Researcher: The target is acetolactate synthase from Oceanospirillales, possibly a single domain of it: MPQFNLHLVARNTPGCLERILNTSRVRGFEIMNFSAKLDRNERYYQIDLAVNSQRSQQSLIMQLAKQYDIRELTPVKMKRMIRSVAI

The starting binder is an antibody Fv: VH: EVQLVESGGGLVQPGGSLRLSCAASGFTFSKADMNWVRQAPGKGLEWVGEITSKRKGATTHYAESVKGRFTISRDDSKNSLYLQMNSLKTEDTAVYYCARAEIVLVDLRIIPRGLDPWGQGTTVTVSS VL: DIVMTQTPLSLSVTPGQPASISCKSSQSLVSKKGVTLLNWVLQKPGQSPQRLIYEASKRSSGVPDRFSGSGSGTDFTLKISRVEAEDVGVYYCMQSLGDPTFGQGTKLEIK

The two are predicted to dock like this:
Amino acid sequence: MPQFNLHLVARNTPGCLERILNTSRVRGFEIMNFSAKLDRNERYYQIDLAVNSQRSQQSLIMQLAKQYDIRELTPVKMKRMIRSVAI
Amino acid sequence: EVQLVESGGGLVQPGGSLRLSCAASGFTFSKADMNWVRQAPGKGLEWVGEITSKRKGATTHYAESVKGRFTISRDDSKNSLYLQMNSLKTEDTAVYYCARAEIVLVDLRIIPRGLDPWGQGTTVTVSS
Amino acid sequence: DIVMTQTPLSLSVTPGQPASISCKSSQSLVSKKGVTLLNWVLQKPGQSPQRLIYEASKRSSGVPDRFSGSGSGTDFTLKISRVEAEDVGVYYCMQSLGDPTFGQGTKLEIK
Repeated sequence: MPQFNLHLVARNTPGCLERILNTSRVRGFEIMNFSAKLDRNERYYQIDLAVNSQRSQQSLIMQLAKQYDIRELTPVKMKRMIRSVAI
Repeated sequence: EVQLVESGGGLVQPGGSLRLSCAASGFTFSKADMNWVRQAPGKGLEWVGEITSKRKGATTHYAESVKGRFTISRDDSKNSLYLQMNSLKTEDTAVYYCARAEIVLVDLRIIPRGLDPWGQGTTVTVSS
Repeated sequence: DIVMTQTPLSLSVTPGQPASISCKSSQSLVSKKGVTLLNWVLQKPGQSPQRLIYEASKRSSGVPDRFSGSGSGTDFTLKISRVEAEDVGVYYCMQSLGDPTFGQGTKLEIK
């Protein structure tokens, strides 16, 4: 099962964290890890999201881009998923 | 051609109210996050606030200097952005610009690119 | 709030000569994934602001290649390789990492 890791920056609005999680789960992405840290100015969350799915990472990104107050989103390449072939 | 045109500026006494409009054309306004920025006479630029697209909840955020006095709203059917200004003070005297926040999806990344375009501005004078 | 500080605040340049404007931010404008969220904005006399540079170094559409931006972290520079008469105005740096904040502006004049 492919794992995808995303880093997001989202505006601190009511329900923003819940919408990110719910959109991911409803679209068939299993949450493996979720962390959110509020910036010092309390206006933005720094979010790390790890999900497993047979669906494409692009499909999740497209959904998140349409539905939430996300200012930044960056896929994070993880060595384990791509470079664990030798073991 | 992308255009933003502000209107509704004028002379108002301290404590008064004024409503500014920004008419948008040449892009899908309903999907855009919009901002107000002002410039006091002879001064630099100061961000006033933002409103997100309706799909994102039309959520508003304001600079501390205007919080509680100013209200940003939008009417997507009219491609229009509004700024309701209440309890006006002399320090609110400025040219008010609307501007679009440009956010792009490139190479599977969402990247903010600042404000572009800007409107032509409308002048608000708060004077007794 | 992220404080943006520009130097110089005024600059007088002979046509055809280079110009350089510095901008410092009170904190890094590099996002966790390496995007630098610094803009340069020009306001020509009697006109509204227009974006010149985004992501510290990328020119907006229609901006001449004599304008170049550089820098990372907290220190940024806008350079004009050969100043022309139409370049007069006030130049602002602006950050888009959070709620926008602007430098004080640098007024460019022709000698």

Where does it sit?

Modeller: VH reaches a target helix carrying Q58, A65 and K66, the following loop at Y68 and D69, and a strand at R11. VL meets target H7 and R43. Both chains touch the target strand running from R71 through T74. Binder residues are always marked VH or VL here, and numbering is sequential along each chain. All structures and outcomes are computed predictions, untested by experiment.

Researcher: The starting design is our incumbent, the best so far. Its VL S96 hydrogen-bonds through the backbone to target R71. Which way does binding move with VL S96D?

Modeller: Predicted binding deteriorates sharply, and the variant has no reliable placement on the target. Aspartate near arginine looks attractive, but the original bond uses the backbone, and a larger, charged side chain may not fit there.

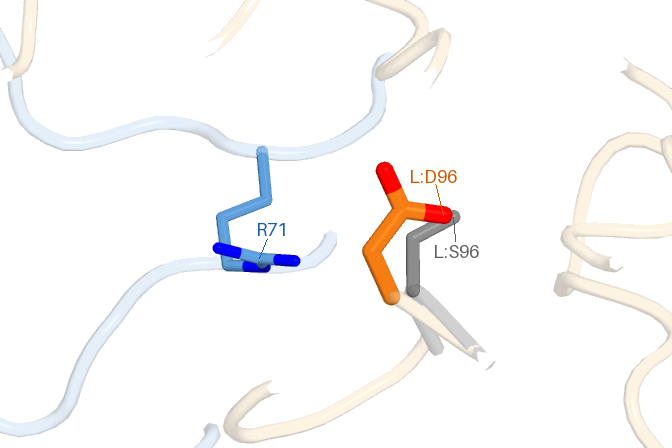
VL S96D laid onto the incumbent's pose near target R71, with the old side chain gray, the new one orange and the target blue. Here and below, any dashes link polar atoms that lie close in one sampled model; the text goes by what most predictions agree on, which may be fewer bonds.

Researcher: VH E50 forms a salt bridge with target R11, and VH K56 rests against target Y68 and D69. Is the variant combining VH E50W and VH K56L a stronger binder?

Modeller: No, it is predicted to be far weaker, with no dependable binding mode. Two charged residues become hydrophobic beside a polar surface, which plausibly hurts, though this pair cannot apportion the blame.

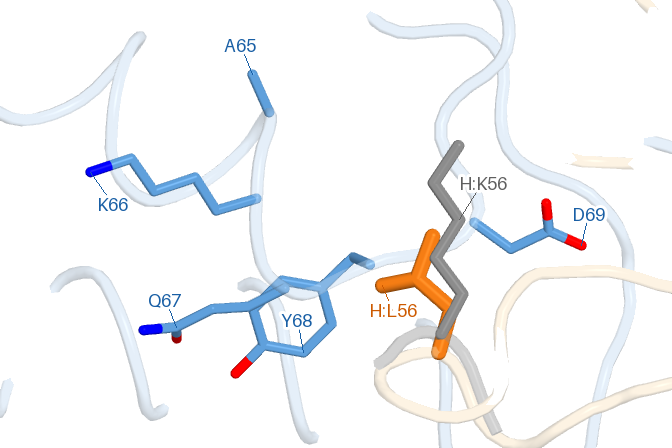
VH K56L laid onto the incumbent's pose beside target A65 through D69.

Researcher: Summarise the consequence of VH K56V alone, replacing that same lysine against target Y68 and D69.

Modeller: Greatly reduced binding is predicted, and the pose becomes uncertain. Valine probably lacks the reach to lie along target Y68, and like leucine it offers no positive charge near D69.

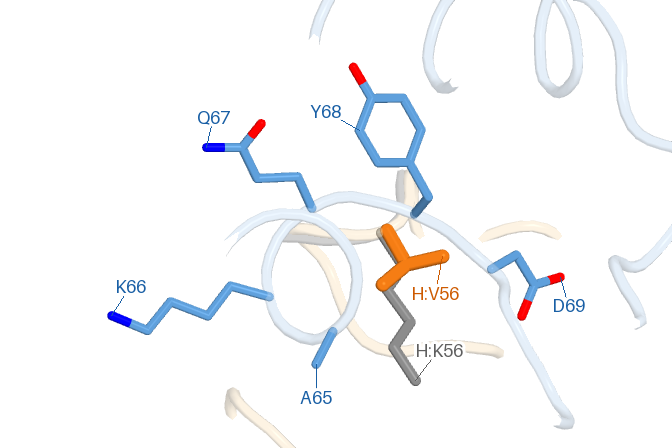
VH K56V laid onto the incumbent's pose beside target A65 through D69.

Researcher: VL G98 makes a backbone hydrogen bond to target R71. Is VL G98Q a better binder than the incumbent?

Modeller: Yes, it is predicted to be better, and it becomes the incumbent. Glutamine hydrogen-bonds to target N41 and lies against Y44, apparently using surface that glycine cannot reach. Elsewhere, VH L108 gains contact with target I61, and VL D1 forms a salt bridge with target R43.

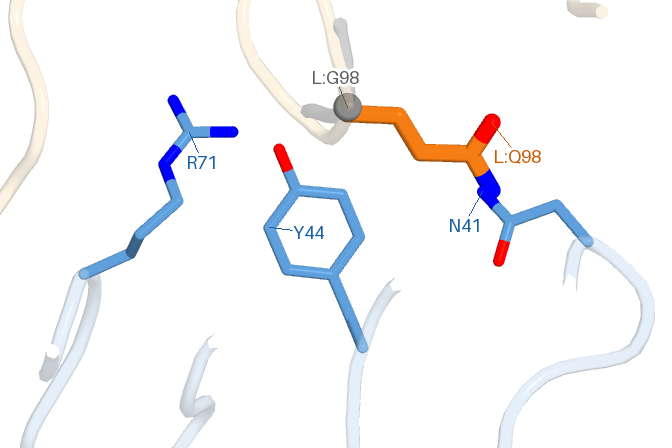
VL G98Q with target N41, Y44 and R71.

Researcher: VH L108, in CDR-H3, now leans on target Q58 and I61. Predict how VH L108V shifts affinity.

Modeller: Downward; predicted affinity drops steeply, and no convincing complex emerges. Valine is still hydrophobic but is shorter, which suggests that reaching the helix takes leucine's length.

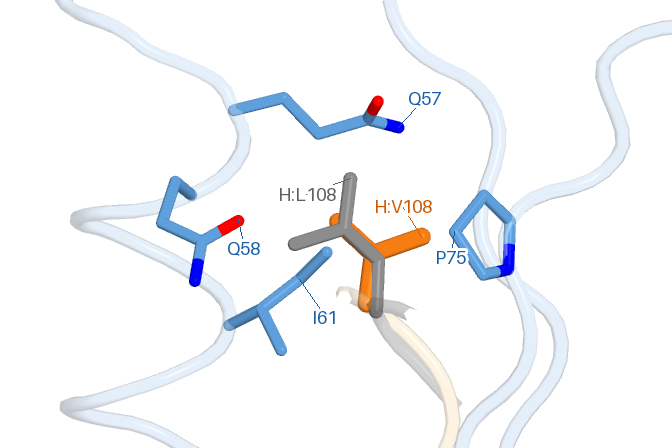
VH L108V with target Q57, Q58, I61 and P75.

Researcher: VH P112 sits against target E72. What is the direction of any change with VH P112V?

Modeller: Modelled binding deteriorates greatly, leaving no trustworthy pose. Valine is similar in size, so the likely loss is proline's ring, which restrains the backbone and may hold CDR-H3 in shape.

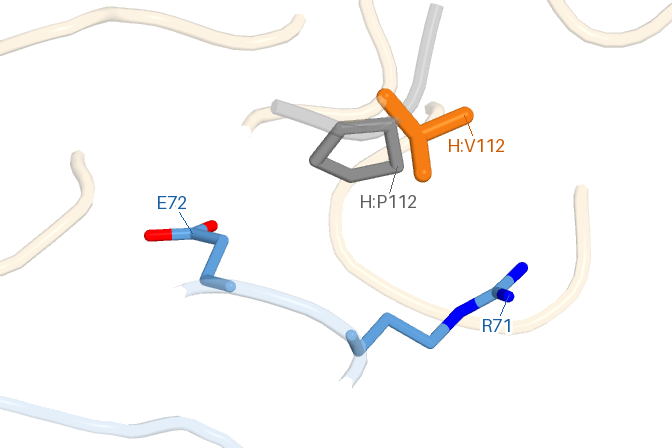
VH P112V with target R71 and E72.

Researcher: VH E50T replaces the glutamate paired with target R11. Is this variant stronger?

Modeller: No, it is predicted to be much weaker, and its placement is unresolved. Threonine is polar but short and neutral, so it presumably cannot stand in for the salt bridge.

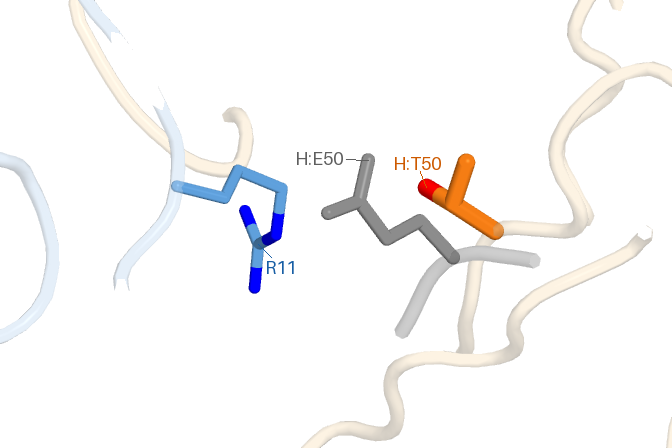
VH E50T with target R11.

Researcher: Summarise the consequence of VH E50Y, which trades that same partner of target R11 for tyrosine.

Modeller: Strongly reduced binding is predicted, again without a settled pose. An aromatic ring can stack with arginine, but nothing suggests that compensates here. Small and large neutral replacements both fare badly, pointing to a need for the negative charge.

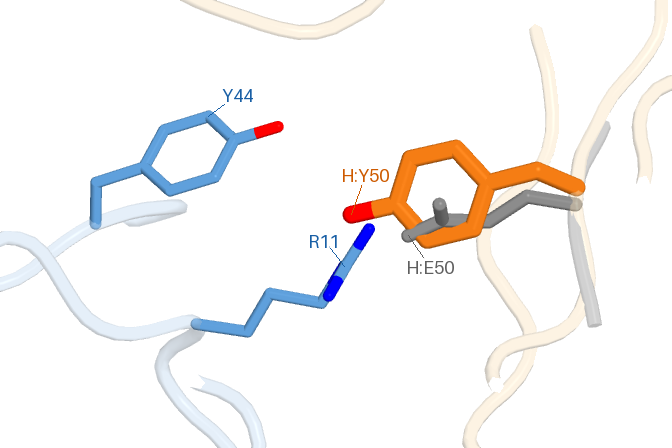
VH E50Y laid onto the incumbent's pose near target R11 and Y44.

Researcher: VL K33, in CDR-L1, lies across target H7, T74 and V76. Which way does VL K33N shift affinity?

Modeller: Upward; affinity is predicted to rise, and this variant becomes the incumbent. Asparagine stays against target T74, hydrogen-bonds to E72 and T74, and adds a backbone hydrogen bond with T74. A short amide seems to match this strand's polar groups better than a long, flexible cation.

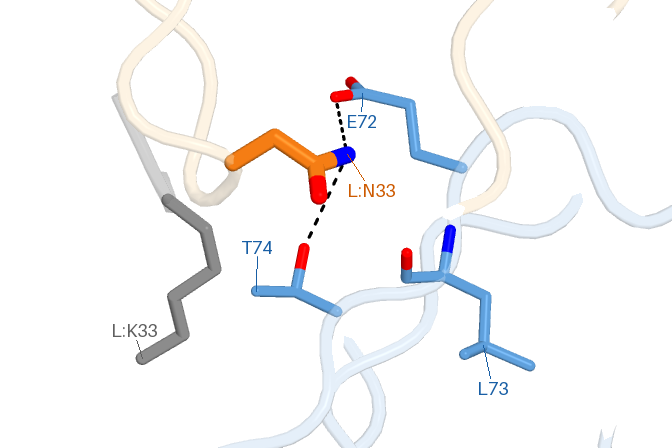
VL K33N with target E72, L73 and T74, the old binder laid onto the new pose.

Researcher: VL N33R replaces that asparagine, bonded to target E72 and T74. In which direction does binding change?

Modeller: Predicted binding deteriorates. Arginine returns to lysine's contacts with target H7, T74 and V76 and adds a salt bridge to D48, but the hydrogen bonds disappear. The new charge pair apparently does not repay their loss.

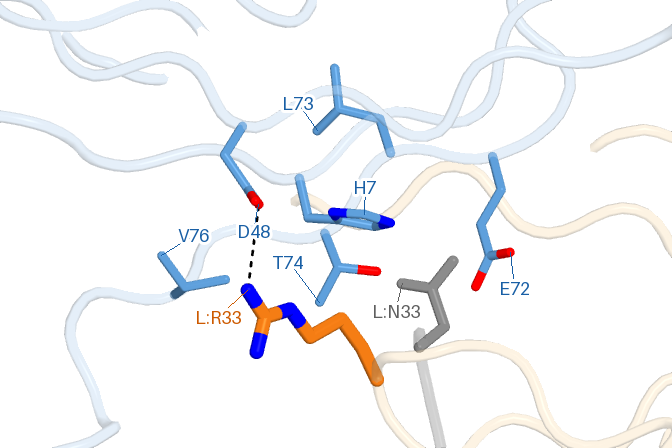
VL N33R with target H7, D48, E72, T74 and V76.

Researcher: Is VH P112G, removing the proline that touches target E72, a stronger binder?

Modeller: No, it is computed to be far weaker. Glycine only grazes target R71. Although VH E50 gains a salt bridge to that arginine, VL S96 and VL Q98 lose their backbone hydrogen bonds to it. Together with the valine result, this suggests that proline organises the interface beyond its own contact.

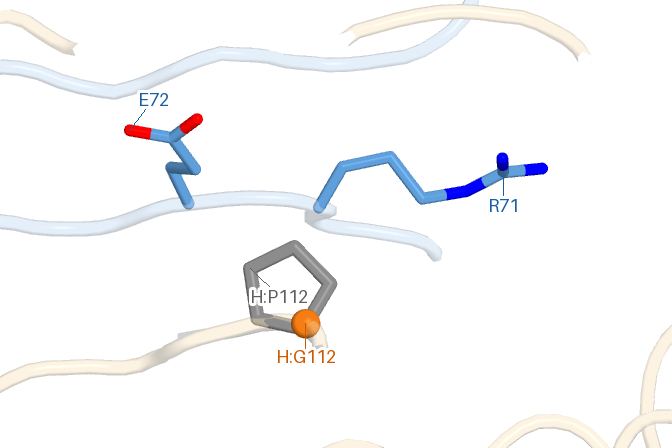
VH P112G with target R71 and E72.

Researcher: VL S31 hydrogen-bonds to target E72. Summarise the effect of VL S31Q.

Modeller: Reduced binding is predicted. Glutamine touches target E72 without that bond, and VH I110 and VH P112 both lose contact with the same glutamate. VL K32 gains a backbone hydrogen bond to it, and VH L105 meets target M62, but the longer side chain probably crowds a spot that suits serine.

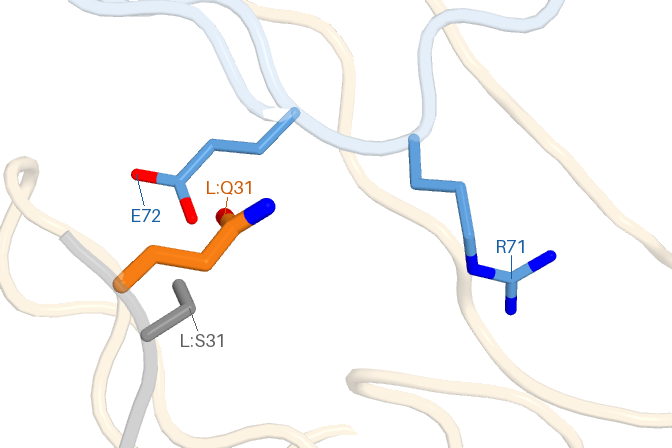
VL S31Q with target R71 and E72.

Researcher: In the incumbent, VL D99 has a salt bridge to target R11, plus side-chain and backbone hydrogen bonds with target Y44. Is VL D99Y the better binder?

Modeller: No, it is predicted to be poorer. Tyrosine rests against target R43 and Y44 without those polar bonds. Packing also rearranges, with VH T52 replacing VH H61 against target R11, for example. Added bulk seems a poor exchange for an acid among arginines.

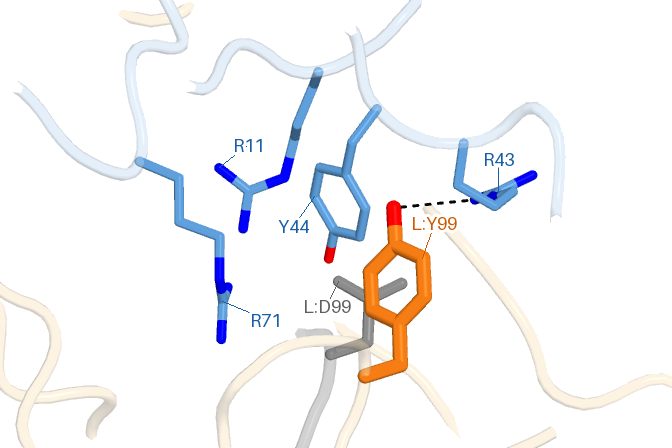
VL D99Y with target R11, R43, Y44 and R71.

Researcher: VL L37 just brushes target E72, while VL S96 has its backbone bond to target R71. Predict the affinity shift for VL L37Y together with VL S96G.

Modeller: Upward; predicted affinity rises, and both substitutions enter the incumbent. Tyrosine lies against target R71 and E72 and hydrogen-bonds to E72, while glycine keeps the backbone bond. The pose shifts, bringing VH R55, VH H61 and VH I103 against target Y68, R43 and R71, respectively. In exchange, VH H61 leaves target R11, VL Q98 leaves target Y44, and VL D1 loses its salt bridge. Glycine may make room for the ring, but neither substitution can be credited alone.

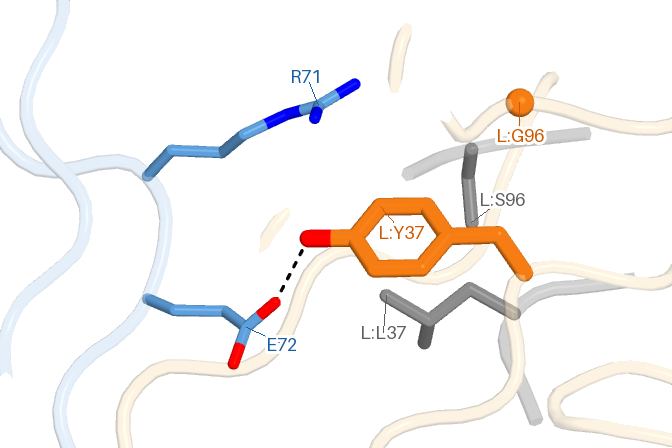
VL L37Y and VL S96G with target R71 and E72.

Researcher: VH I110 nestles among target A65, I70, E72 and L73, and bonds backbone to backbone with L73. Which way does binding go with VH I110T?

Modeller: It deteriorates severely in the prediction, with no credible pose. Threonine keeps the branching but is smaller and polar, probably a poor match for this largely hydrophobic patch between helix and strand.

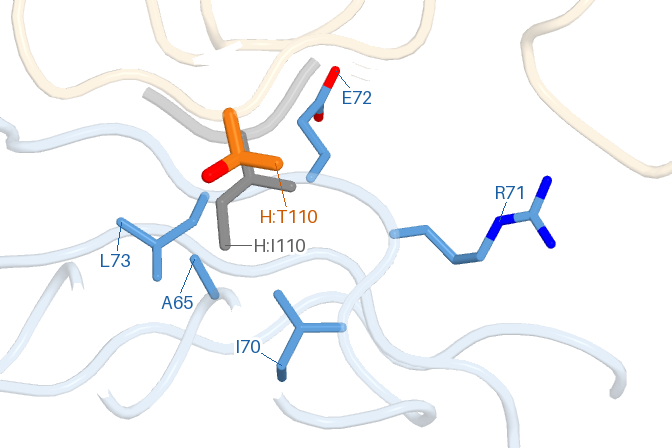
VH I110T with target A65 and I70 through L73.

Researcher: Is VH I110R, replacing the same isoleucine in that patch, a stronger binder?

Modeller: No, it is predicted to be far weaker, and it cannot be placed with confidence. Arginine might seem able to pair with target E72, but both replacements suggest that this position needs a compact, nonpolar side chain.

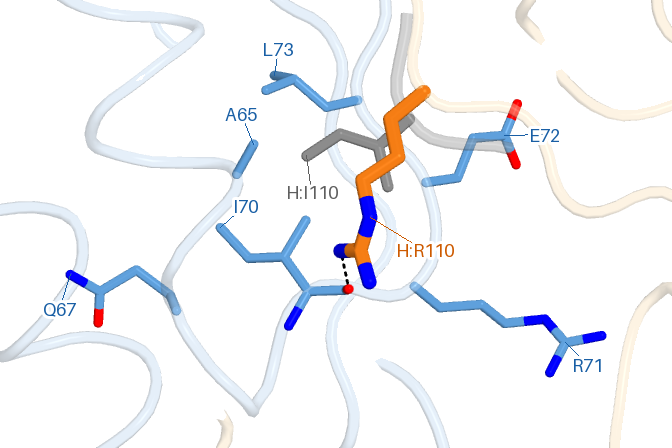
VH I110R with target A65, Q67 and I70 through L73.

Researcher: VL K32 now contacts target H7 and forms a salt bridge with target D48. Summarise the consequence of VL K32N.

Modeller: Much reduced binding is expected. Asparagine hydrogen-bonds to target H7 but loses the salt bridge. The contacts of VH R55, VH H61 and VH I103 gained in the pose shift also vanish, while some older ones return. Lysine's reach and charge probably anchor this arrangement, so a substitution that helps at VL 33 can hurt next door.

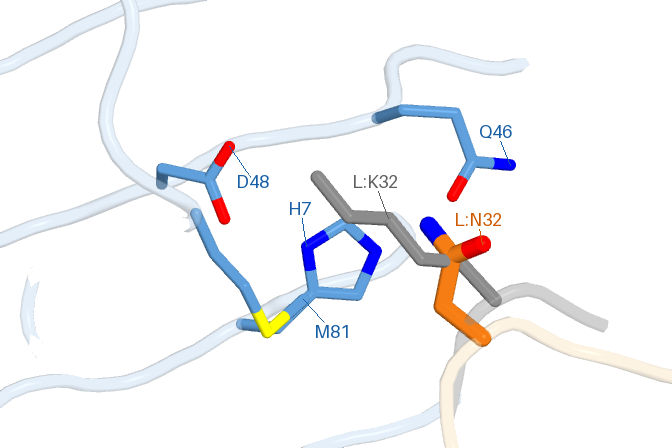
VL K32N with target H7, Q46, D48 and M81.

Researcher: VH L105 scarcely reaches target I61, M62 and A65. VL N33 touches target H7 and T74, hydrogen-bonding to E72, T74 and the H7 backbone. Is VH L105Y with VL N33Q better than the incumbent?

Modeller: No, it is predicted to be a much poorer binder. Tyrosine settles against target I61 and M62, while glutamine still touches H7 and T74 but makes none of those hydrogen bonds. VH L108 gains target P75, and VH I103 loses target R71. The missing bonds are a plausible cause, consistent with lysine and arginine at VL 33, but the tyrosine may contribute too.

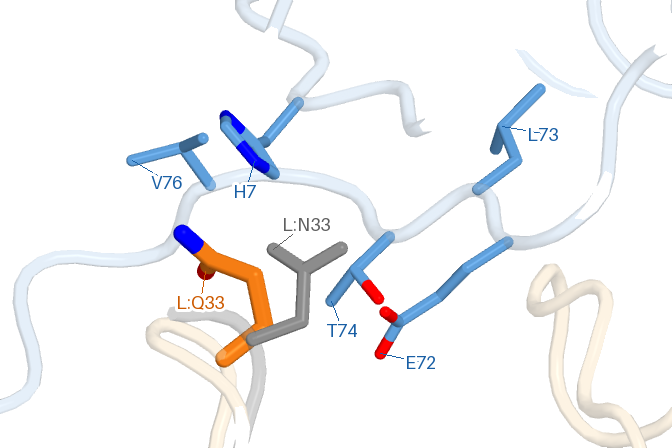
VL N33Q with target H7, E72, L73, T74 and V76.

Researcher: Which design is best overall?

Modeller: The one carrying VL K33N, L37Y, S96G and G98Q, with VH unchanged. It is predicted to bind far better than the start, with a confidently modelled interface. Its sequence is: VH: EVQLVESGGGLVQPGGSLRLSCAASGFTFSKADMNWVRQAPGKGLEWVGEITSKRKGATTHYAESVKGRFTISRDDSKNSLYLQMNSLKTEDTAVYYCARAEIVLVDLRIIPRGLDPWGQGTTVTVSS VL: DIVMTQTPLSLSVTPGQPASISCKSSQSLVSKNGVTYLNWVLQKPGQSPQRLIYEASKRSSGVPDRFSGSGSGTDFTLKISRVEAEDVGVYYCMQGLQDPTFGQGTKLEIK

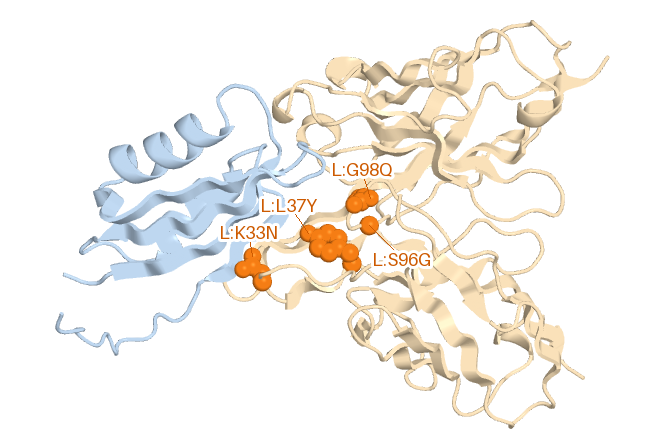
The whole final complex, target pale blue and binder pale orange, with side chains that differ from the start as orange spheres.

Researcher: What does this target want from a binder?

Modeller: The predictions favor a hydrophobic, well-shaped CDR-H3, with VH I110 between the target's helix and strand, VH L108 reaching Q58 and I61, and a rigid VH P112 beside R71. Around that they favor acids at VH 50 and VL 99 facing target R11 and R43, and lysines at VL 32 for target D48 and at VH 56 along target Y68.

At target E72 and T74, they favor short hydrogen-bonding side chains, namely VL S31 and VL N33. VL Y37 and VL G96 are favored as a pair around target R71 and E72, and glutamine is preferred to glycine at VL 98. They argue against neutralising those charged positions, shortening or adding polarity to the hydrophobic anchors, replacing the proline, putting aspartate at VL 96, or lengthening a side chain that already makes well-placed hydrogen bonds.